# Building a nanobody against an S4 domain, one mutation at a time

Our target today is an RNA-binding S4 domain-containing protein, and the binder is a nanobody.

Target sequence: MPIIEFTLAEGSPFIEVNQLLKATGVCDSGGAGKMLVAEGHVSVGGEIETRKTAKIRPGQIVTCGDVRIVVRAS

Starting nanobody: EVQLVESGGGLVRAGGSLRLSCAASLRTFSSSIFSSGWFRQDPGKEREFVAAIFWSDGTASYPDSVKGRFTISKDNARNAVYLQMNNLKPEDTAVYYCAVRAFSERLNRITRYWGQGTQVTVSS

Here is the predicted structure of the unmutated complex.
């Protein structure tokens, strides 16, 4: 199972989940990321996330399909 | 890192069927395809989404223009993805491209790879 470590930009306390999916290559746009979330393909901390722009903070783990994304502070 | 080989295109009469195939060759240890899809393109236009499938659970998606007529499928053992196209119409004429999203350990991200395309021509 691939694990992607994503580091937040300097000074950014979070990233929105749809933008995180774009930034890691899971999808091509923030809009496509919103659709993945709305369709129930994305989990945060093991729970399905349906809020399309949920804020993801350091230490949280986002899962989509077989991919895990670990978010770290800068 | 990933090479895609497409086949199955050709000329077919309206109402006919074709089956497109795409075999993925994973050069590195990263053999985890995340998703696969098919796109099509007319000259001078942008590529149009046709079908996608998640590798993890086989969930497929289609736009309304092909829903009910096209079926995407995969074979995990062969690293292959297929597009069954039924009830073909002249407006389905296009170059069809296979796309694969796979994890790139070197880049620490999911990366999309494209095939070279295969021509599908539907005559009335």
């Amino acid at each position: 199972m691939p694990i992607i470590e994503f580091t937040l930009a300097e000074g950014s306390p979070f990233i929105e989940v749809n933008q995180l999916l774009k930034a890691t290559g899971v999808c091509d746009s923030g809009g496509a990321g919103k659709m993945l979330v709305a369709e129930g393909h994305v989990s945060v901390g093991g729970e399905i996330e349906t809020r399309k722009t949920a804020k993801i903070r350091p230490g949280q783990i986002v899962t989509c399909g077989d991919v895990r994304i670990v978010v770290r502070a800068s | 890192e990933v090479q895609l080989v497409e086949s199955g295109g050709g000329l077919v009469r309206a109402g006919g069927s074709l089956r497109l195939s795409c075999a993925a060759s994973l050069r590195t240890f990263s053999s985890s395809i995340f998703s696969s899809g098919w796109f099509r393109q007319d000259p001078g236009k942008e590529r149009e989404f046709v079908a996608a499938i998640f590798w993890s659970d086989g969930t497929a998606s289609y736009p309304d223009s092909v829903k009910g007529r096209f079926t995407i499928s995969k074979d995990n053992a062969r690293n292959a993805v297929y597009l069954q196209m039924n009830n073909l119409k002249p407006e389905d004429t296009a170059v069809y491209y296979c796309a694969v999203r796979a994890f790139s350990e070197r880049l620490n991200r999911i990366t999309r790879y494209w095939g070279q395309g295969t021509q599908v021509t539907v005559s009335s």

Everything I show you, structures and outcomes alike, is computed; nothing here has been measured. Residues are numbered sequentially along each chain.

## 1. R109K

We begin in CDR3, the nanobody's third binding loop. The binder's Arg109 makes a side-chain H-bond to the backbone of the target's Ala23 and rests against Thr24. The mutation is R109K, which keeps the positive charge on a different side chain.

Provided R109K is present, the binder's hold on the target is predicted to loosen. Lys109 still sits against Thr24, but the H-bond to Ala23 is gone. Charge alone probably doesn't replace what arginine does here. The starting design remains our reference.

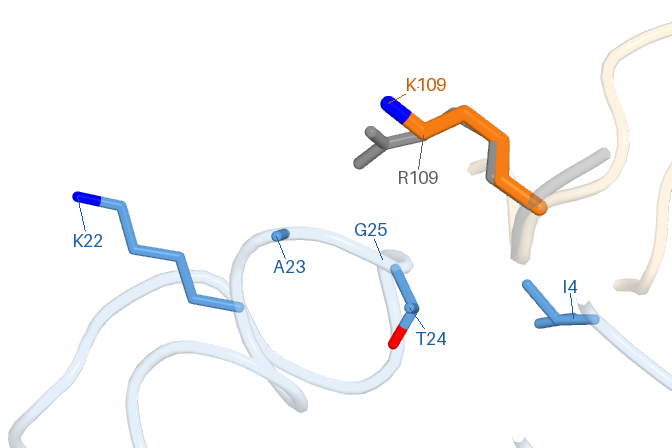
R109K in close-up, with the old side chain in gray, the new one in orange and target residues Ile4, Lys22, Ala23, Thr24 and Gly25 in blue. Here and below, any dashes link polar atoms that lie close in one sampled model; some don't hold up in repeat predictions, and the text doesn't count them.

## 2. S32D, S56L and R109V

Now three mutations together. In CDR1, Ser32 only grazes the target's Pro2. In CDR2, Ser56 sits against Gly65. Arg109 has the Ala23 and Thr24 contacts we just met. They become Asp, Leu and Val.

The model suggests that this trio leaves affinity for the target far lower than before. It offers no pose we can trust, so there are no new contacts to read. R109V removes both the charge and the H-bonding side chain, which may contribute, but we can't divide the blame among three changes. The reference stays.

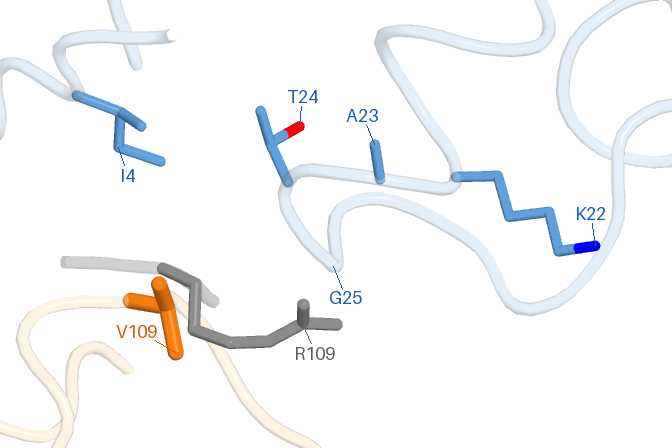
R109V, with the variant laid onto the earlier design's pose, near target residues Ile4, Lys22, Ala23, Thr24 and Gly25.

## 3. T59S, N108E and R109K

Another trio. Thr59, in CDR2, lightly brushes the target's His41. Asn108, in CDR3, makes a side-chain H-bond to the backbone of Glu5. Arg109 is as before. The mutations are T59S, N108E and R109K.

Put simply, the trio is predicted to make this binder stick to the target much less tightly. Again the modelled pose is too uncertain to interpret. R109K alone costs less than this, so something else in the mix seems to hurt. N108E puts a negative charge near Glu5, a plausible problem but not an isolated one. We keep the reference.

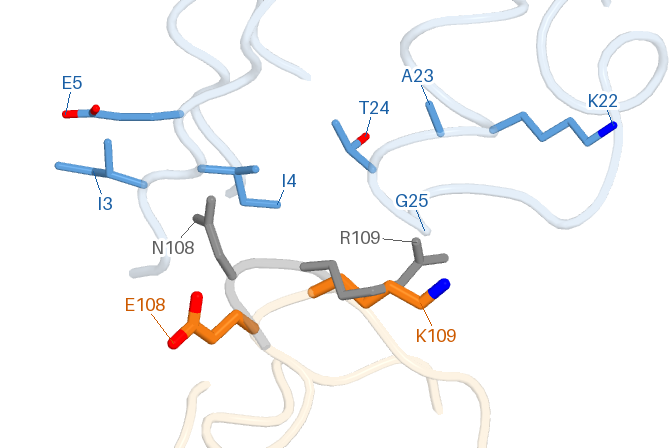
R109K and N108E in close-up, with target residues Ile3, Ile4, Glu5, Lys22, Ala23, Thr24 and Gly25.

## 4. F103Y

Phe103 is in CDR3, with its aromatic ring against the target's Pro2 and Ile4. F103Y keeps the ring and adds a hydroxyl.

Predicted affinity for the F103Y variant stays about the same. Tyr103 touches the same two residues, Pro2 and Ile4. The likely reading is that the ring does the work, and the hydroxyl finds no partner in this pose. With no gain, the reference is unchanged.

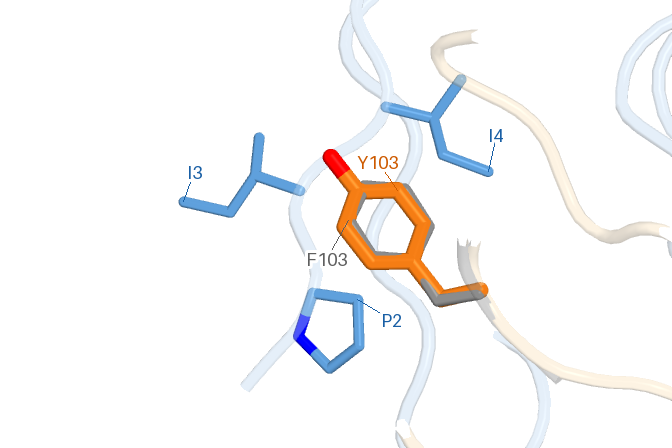
F103Y in close-up, with target residues Pro2, Ile3 and Ile4.

## 5. T59S

Here is T59S by itself. Thr59 sits at the edge of the interface in CDR2, with only that light touch on His41. Serine is smaller and keeps the hydroxyl.

The T59S mutation boosts predicted affinity for the target. Ser59 brushes His41 just as threonine did. The visible change is elsewhere: the binder's Phe103 now also reaches the target's Ile3. Perhaps the smaller side chain lets the binder settle slightly differently, though the contacts don't prove it. This design becomes the new reference.

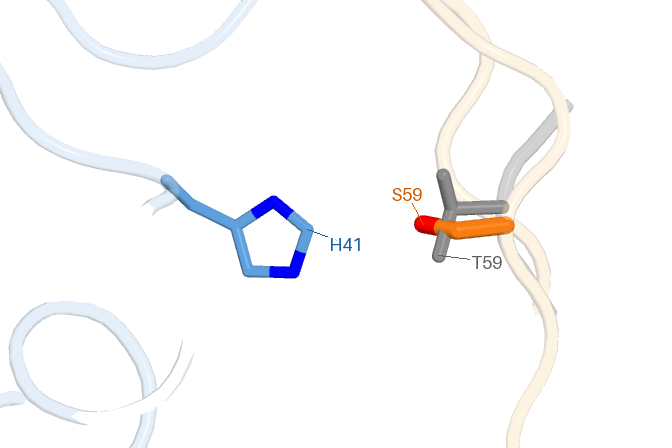
T59S in close-up, with target residue His41.

## 6. D57S

We stay in CDR2. Asp57 has no steady contact with the target, and D57S swaps its negative charge for a small, neutral side chain.

D57S is likely, relative to the reference, detrimental to binding the target. Ser57 makes no steady contact either. What disappears is at its neighbors: Ser56 loses Gly65, and Phe103 loses Ile3. So the effect looks indirect, and the contacts don't tell us how it travels. Asp57 stays in the reference.

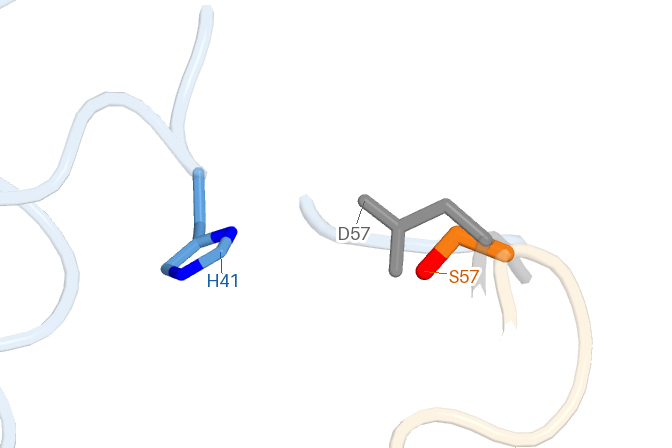
D57S in close-up, with target residue His41.

## 7. F103Y

F103Y returns, now on the design carrying Ser59. In this reference, Phe103 rests against Pro2, Ile3 and Ile4 of the target.

Provided F103Y is present, the binder's hold on the target is predicted to loosen. Tyr103 keeps Pro2 and Ile4 but loses Ile3. The ring is still there, so the lost nonpolar contact is the likeliest cost. The same swap was neutral when there was no Ile3 contact to lose. The reference keeps Phe103.

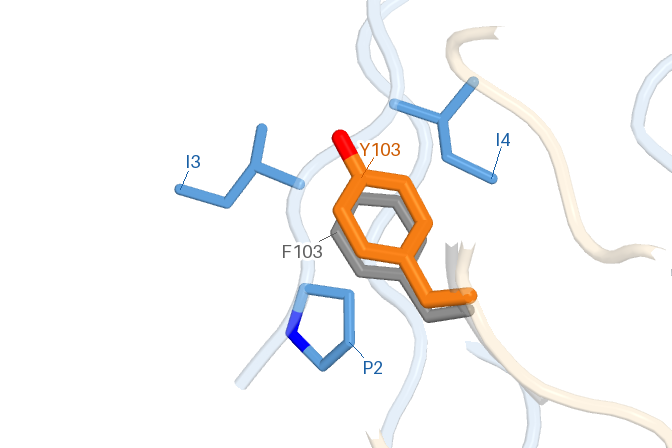
F103Y in close-up, with target residues Pro2, Ile3 and Ile4.

## 8. S56T

Ser56, in CDR2, sits against the target's Gly65. S56T adds one methyl group and keeps the hydroxyl.

The model suggests that S56T leaves affinity for the target far lower than before. Thr56 now sits against Asp66 instead of Gly65. Further away, Phe103 loses Ile3, and Asn108 loses its H-bond to the backbone of Glu5. The added bulk may be enough to shift the loop. The reference stands.

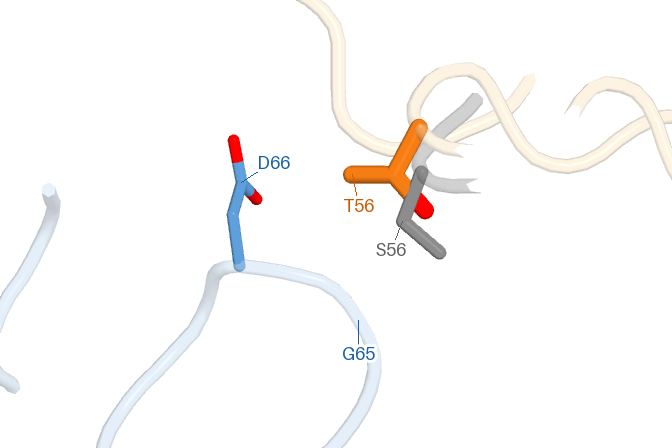
S56T in close-up, with target residues Gly65 and Asp66.

## 9. F103I, I110L and R112F

Three CDR3 mutations now. Phe103 covers Pro2, Ile3 and Ile4. Ile110 lies against Gly25, Val26 and Val67, and shares a backbone-backbone H-bond with Thr24. Arg112 forms a salt bridge with the target's Asp28. They become Ile, Leu and Phe.

Put simply, the trio is predicted to make this binder stick to the target much less tightly. No dependable pose comes back. R112F removes the positive charge facing Asp28, and F103I removes an aromatic ring; either could matter, and the trial can't separate them. We carry none of them forward.

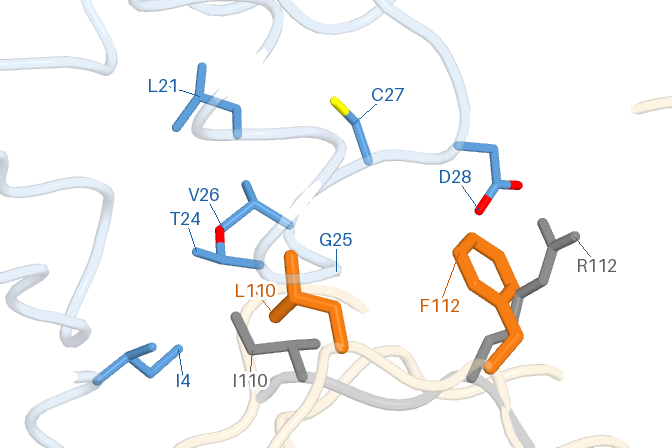
I110L and R112F, with the variant laid onto the earlier design's pose, near target residues Ile4, Leu21, Thr24, Gly25, Val26, Cys27 and Asp28.

## 10. N108S

Asn108 gets its own test. In the reference it rests against the target's Ile4, and its side chain H-bonds to the backbone of Glu5. N108S leaves a shorter polar side chain.

Predicted affinity for the N108S variant goes down sharply. Ser108 only skims Ile3, Ile4 and Glu5, and the H-bond is lost. Serine is polar too, so polarity alone isn't enough; its smaller size probably leaves it short. Asn108 stays.

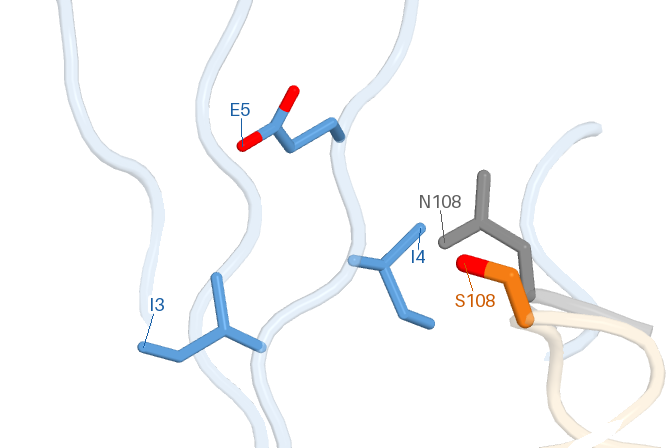
N108S in close-up, with target residues Ile3, Ile4 and Glu5.

## 11. S56D

Back to Ser56 and its contact with Gly65. S56D introduces a negative charge.

The S56D mutation compromises predicted affinity for the target. Yet Asp56 gains a salt bridge with the target's Arg68 and a contact with Ile3. The catch is that the whole binder sits in a different pose. The new charge may favor that arrangement, but one attractive salt bridge doesn't make up for the change. The reference is unchanged.

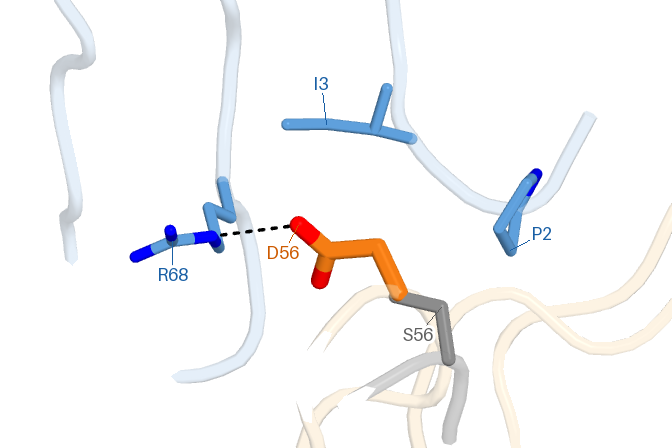
S56D, with the old binder laid onto the new pose, near target residues Pro2, Ile3 and Arg68.

## 12. F34L, F103Y and N108Y

This trio spans two loops. Phe34, in CDR1, rests against the target's Val26, Cys64 and Val67. Phe103 and Asn108 have the contacts we know. The mutations are F34L, F103Y and N108Y.

Together they are likely, relative to the reference, strongly detrimental to binding the target. The model can't place this variant with confidence. F34L gives up an aromatic ring, and N108Y replaces a compact polar side chain with a large one. Either might contribute, but neither is tested alone here. The reference holds its place.

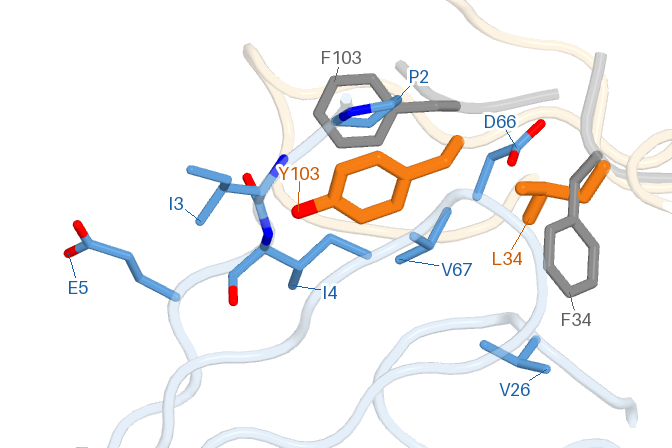
F34L and F103Y, with the variant laid onto the earlier design's pose, near target residues Pro2, Ile3, Ile4, Glu5, Val26, Asp66 and Val67.

## 13. R101K, A102V and I110V

Three CDR3 mutations again. Arg101 touches the target's Cys27 and forms a salt bridge with Asp28. Ala102 has no steady target contact. Ile110 has its backbone pairing with Thr24 and its nonpolar contacts with Gly25, Val26 and Val67. They become Lys, Val and Val.

Provided all three are present, the binder's hold on the target is predicted to tighten. Lys101 keeps the salt bridge and adds an H-bond to the backbone of Val26, while losing Cys27. Val102 still has no steady contact. Val110 keeps everything except Val67. The new H-bond may help, but the credit belongs to the trio. This is our new reference.

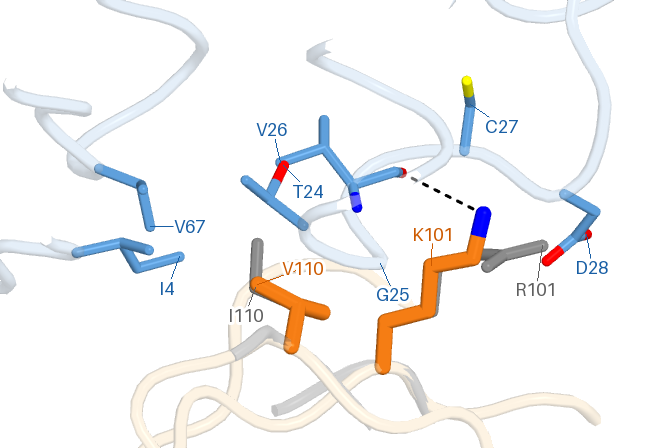
I110V and R101K in close-up, with target residues Ile4, Thr24, Gly25, Val26, Cys27, Asp28 and Val67.

## 14. F103D

Phe103 is still against Pro2, Ile3 and Ile4. F103D replaces the ring with a small, charged side chain.

The model suggests that F103D leaves affinity for the target far lower than before. There is no reliable pose to inspect. A negative charge is a poor match for a nonpolar patch, which is the probable reason. Phe103 remains in the reference.

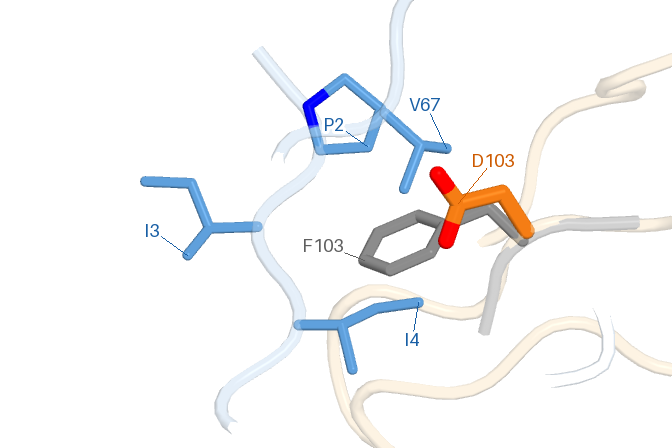
F103D, with the variant laid onto the earlier design's pose, near target residues Pro2, Ile3, Ile4 and Val67.

## 15. F103Y

F103Y once more, now alongside Lys101, Val102 and Val110. The starting contacts of Phe103 are Pro2, Ile3 and Ile4.

Put simply, F103Y is now predicted to make this binder stick to the target more tightly. Tyr103 keeps all three contacts and adds a side-chain H-bond to the backbone of Ile3. That fits the earlier trials: the hydroxyl seems to pay only when it finds a partner and the ring keeps its place. Tyr103 enters the reference.

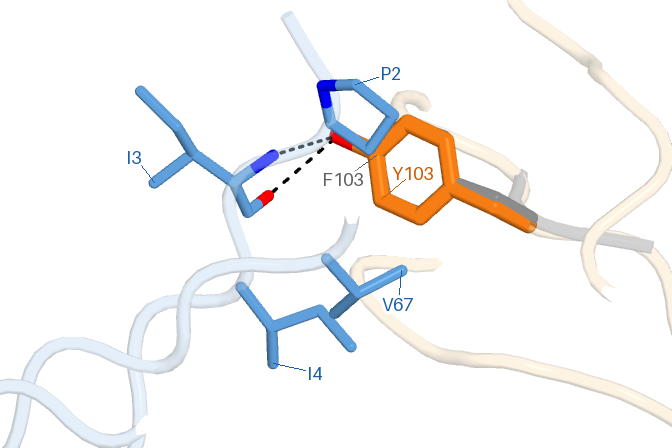
F103Y in close-up, with target residues Pro2, Ile3, Ile4 and Val67.

## 16. R109N

Arg109 still H-bonds to the backbone of Ala23 and rests against Thr24. R109N is polar but shorter, and it carries no charge.

Predicted affinity for the R109N variant goes down sharply, and the pose becomes too doubtful to read. Asparagine can form H-bonds, so the loss of length and charge is the likelier problem. Arg109 stays.

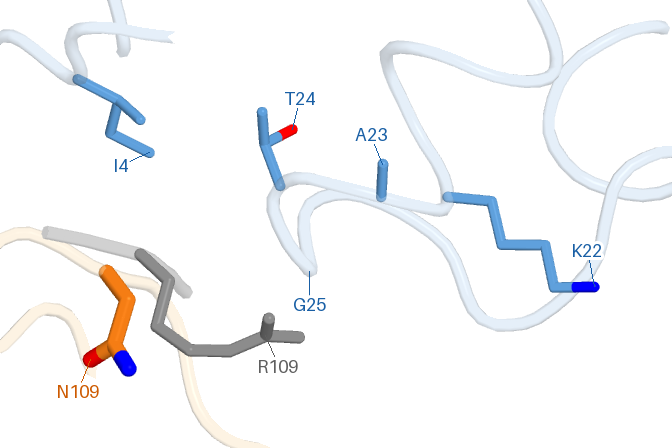
R109N in close-up, with target residues Ile4, Lys22, Ala23, Thr24 and Gly25.

## 17. F54S

In CDR2, Phe54 lies against the target's Leu36, His41 and Cys64. F54S trades that large ring for a small polar side chain.

The F54S mutation severely compromises predicted affinity for the target. The model loses its grip on the pose as well. Serine is probably too small and too polar to fill the space of the ring. The reference keeps Phe54.

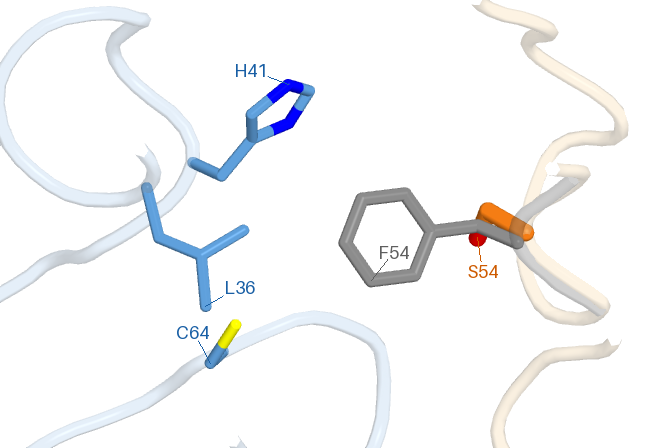
F54S, with the variant laid onto the earlier design's pose, near target residues Leu36, His41 and Cys64.

## 18. F34Y

Phe34, in CDR1, touches Val26, Cys64 and Val67. F34Y keeps the ring and adds a hydroxyl.

F34Y is likely, relative to the reference, detrimental to binding the target. Now look at the contacts: Tyr34 keeps all three, adds Gly65, and gains a side-chain H-bond to the backbone of Cys64. On paper that looks richer, so the contacts don't explain the result. Phe34 stays.

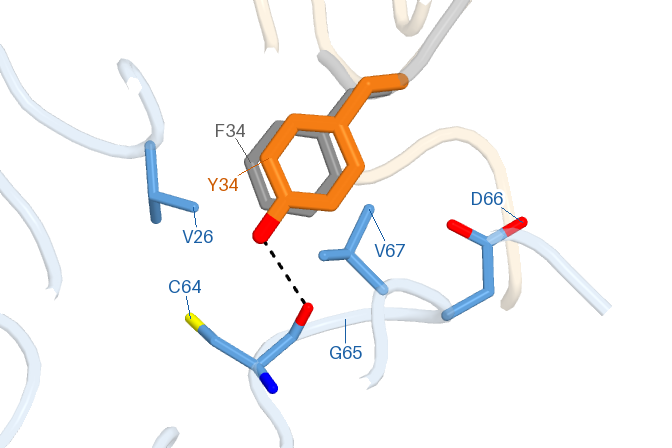
F34Y in close-up, with target residues Val26, Cys64, Gly65, Asp66 and Val67.

## 19. F34I, Y103G and V110D

One more trio. Phe34 has its patch of Val26, Cys64 and Val67. Tyr103 has Pro2, Ile3 and Ile4, plus its H-bond to the backbone of Ile3. Val110 pairs backbone to backbone with Thr24 and touches Gly25 and Val26. They become Ile, Gly and Asp.

Provided these three are present, the binder's hold on the target is predicted to loosen greatly. No credible pose emerges. Two aromatic rings are gone, and a charge enters a nonpolar spot, but we can't say which change matters most. The reference survives.

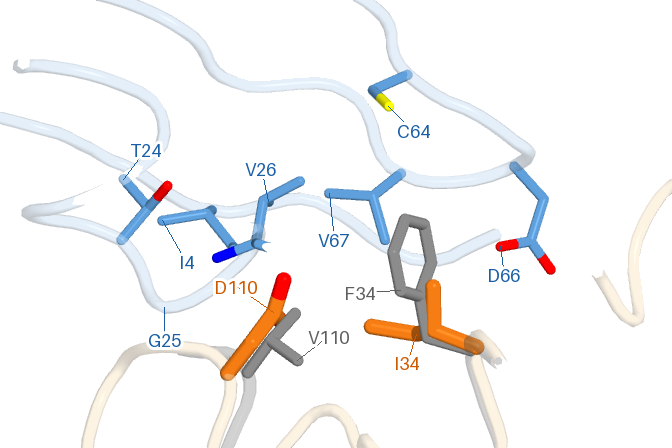
F34I and V110D, with the variant laid onto the earlier design's pose, near target residues Ile4, Thr24, Gly25, Val26, Cys64, Asp66 and Val67.

## The final design

The best design is therefore the one reached with F103Y in trial 15. It carries T59S, R101K, A102V, F103Y and I110V, and is predicted to bind far better than the starting nanobody.

Final nanobody: EVQLVESGGGLVRAGGSLRLSCAASLRTFSSSIFSSGWFRQDPGKEREFVAAIFWSDGSASYPDSVKGRFTISKDNARNAVYLQMNNLKPEDTAVYYCAVKVYSERLNRVTRYWGQGTQVTVSS

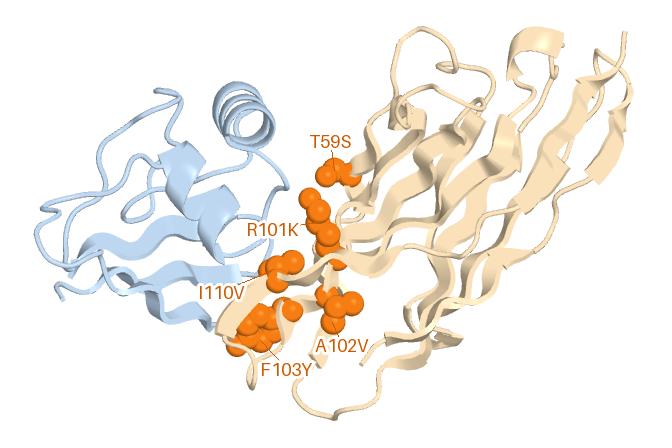
The whole final complex, with the target in pale blue, the binder in pale orange and the side chains that differ from the start as orange spheres.

## What this target wants from a binder

The predictions favor aromatic side chains at three binder positions. Phe54 covers Leu36, His41 and Cys64, and serine fails there. Phe34 covers Val26, Cys64 and Val67; tyrosine is worse, while leucine and isoleucine were tried only in combinations. Position 103 needs a ring against Pro2, Ile3 and Ile4. Tyrosine beats phenylalanine there only in the background where it also H-bonds to Ile3, and aspartate fails.

Polar positions look just as demanding. Asn108 reaches the backbone of Glu5, and serine doesn't replace it. Arg109 reaches the backbone of Ala23; lysine is worse and asparagine much worse.

Near the target's Asp28, positive charge is the sensible choice. Position 101 works as arginine or lysine, and Arg112 adds a second salt bridge, though its loss was never tested alone. Position 110 suits a modest nonpolar side chain such as valine or isoleucine, with the same caution about combinations.

Keep position 56 small: serine is favored over threonine and aspartate. And respect the edges. Asp57 and Ser59 touch little or nothing, yet changes there shift the prediction. Above all, avoid putting charge into the nonpolar patches, shortening the side chains that reach the target's backbone, or trusting a new contact without checking what the rest of the interface gives up.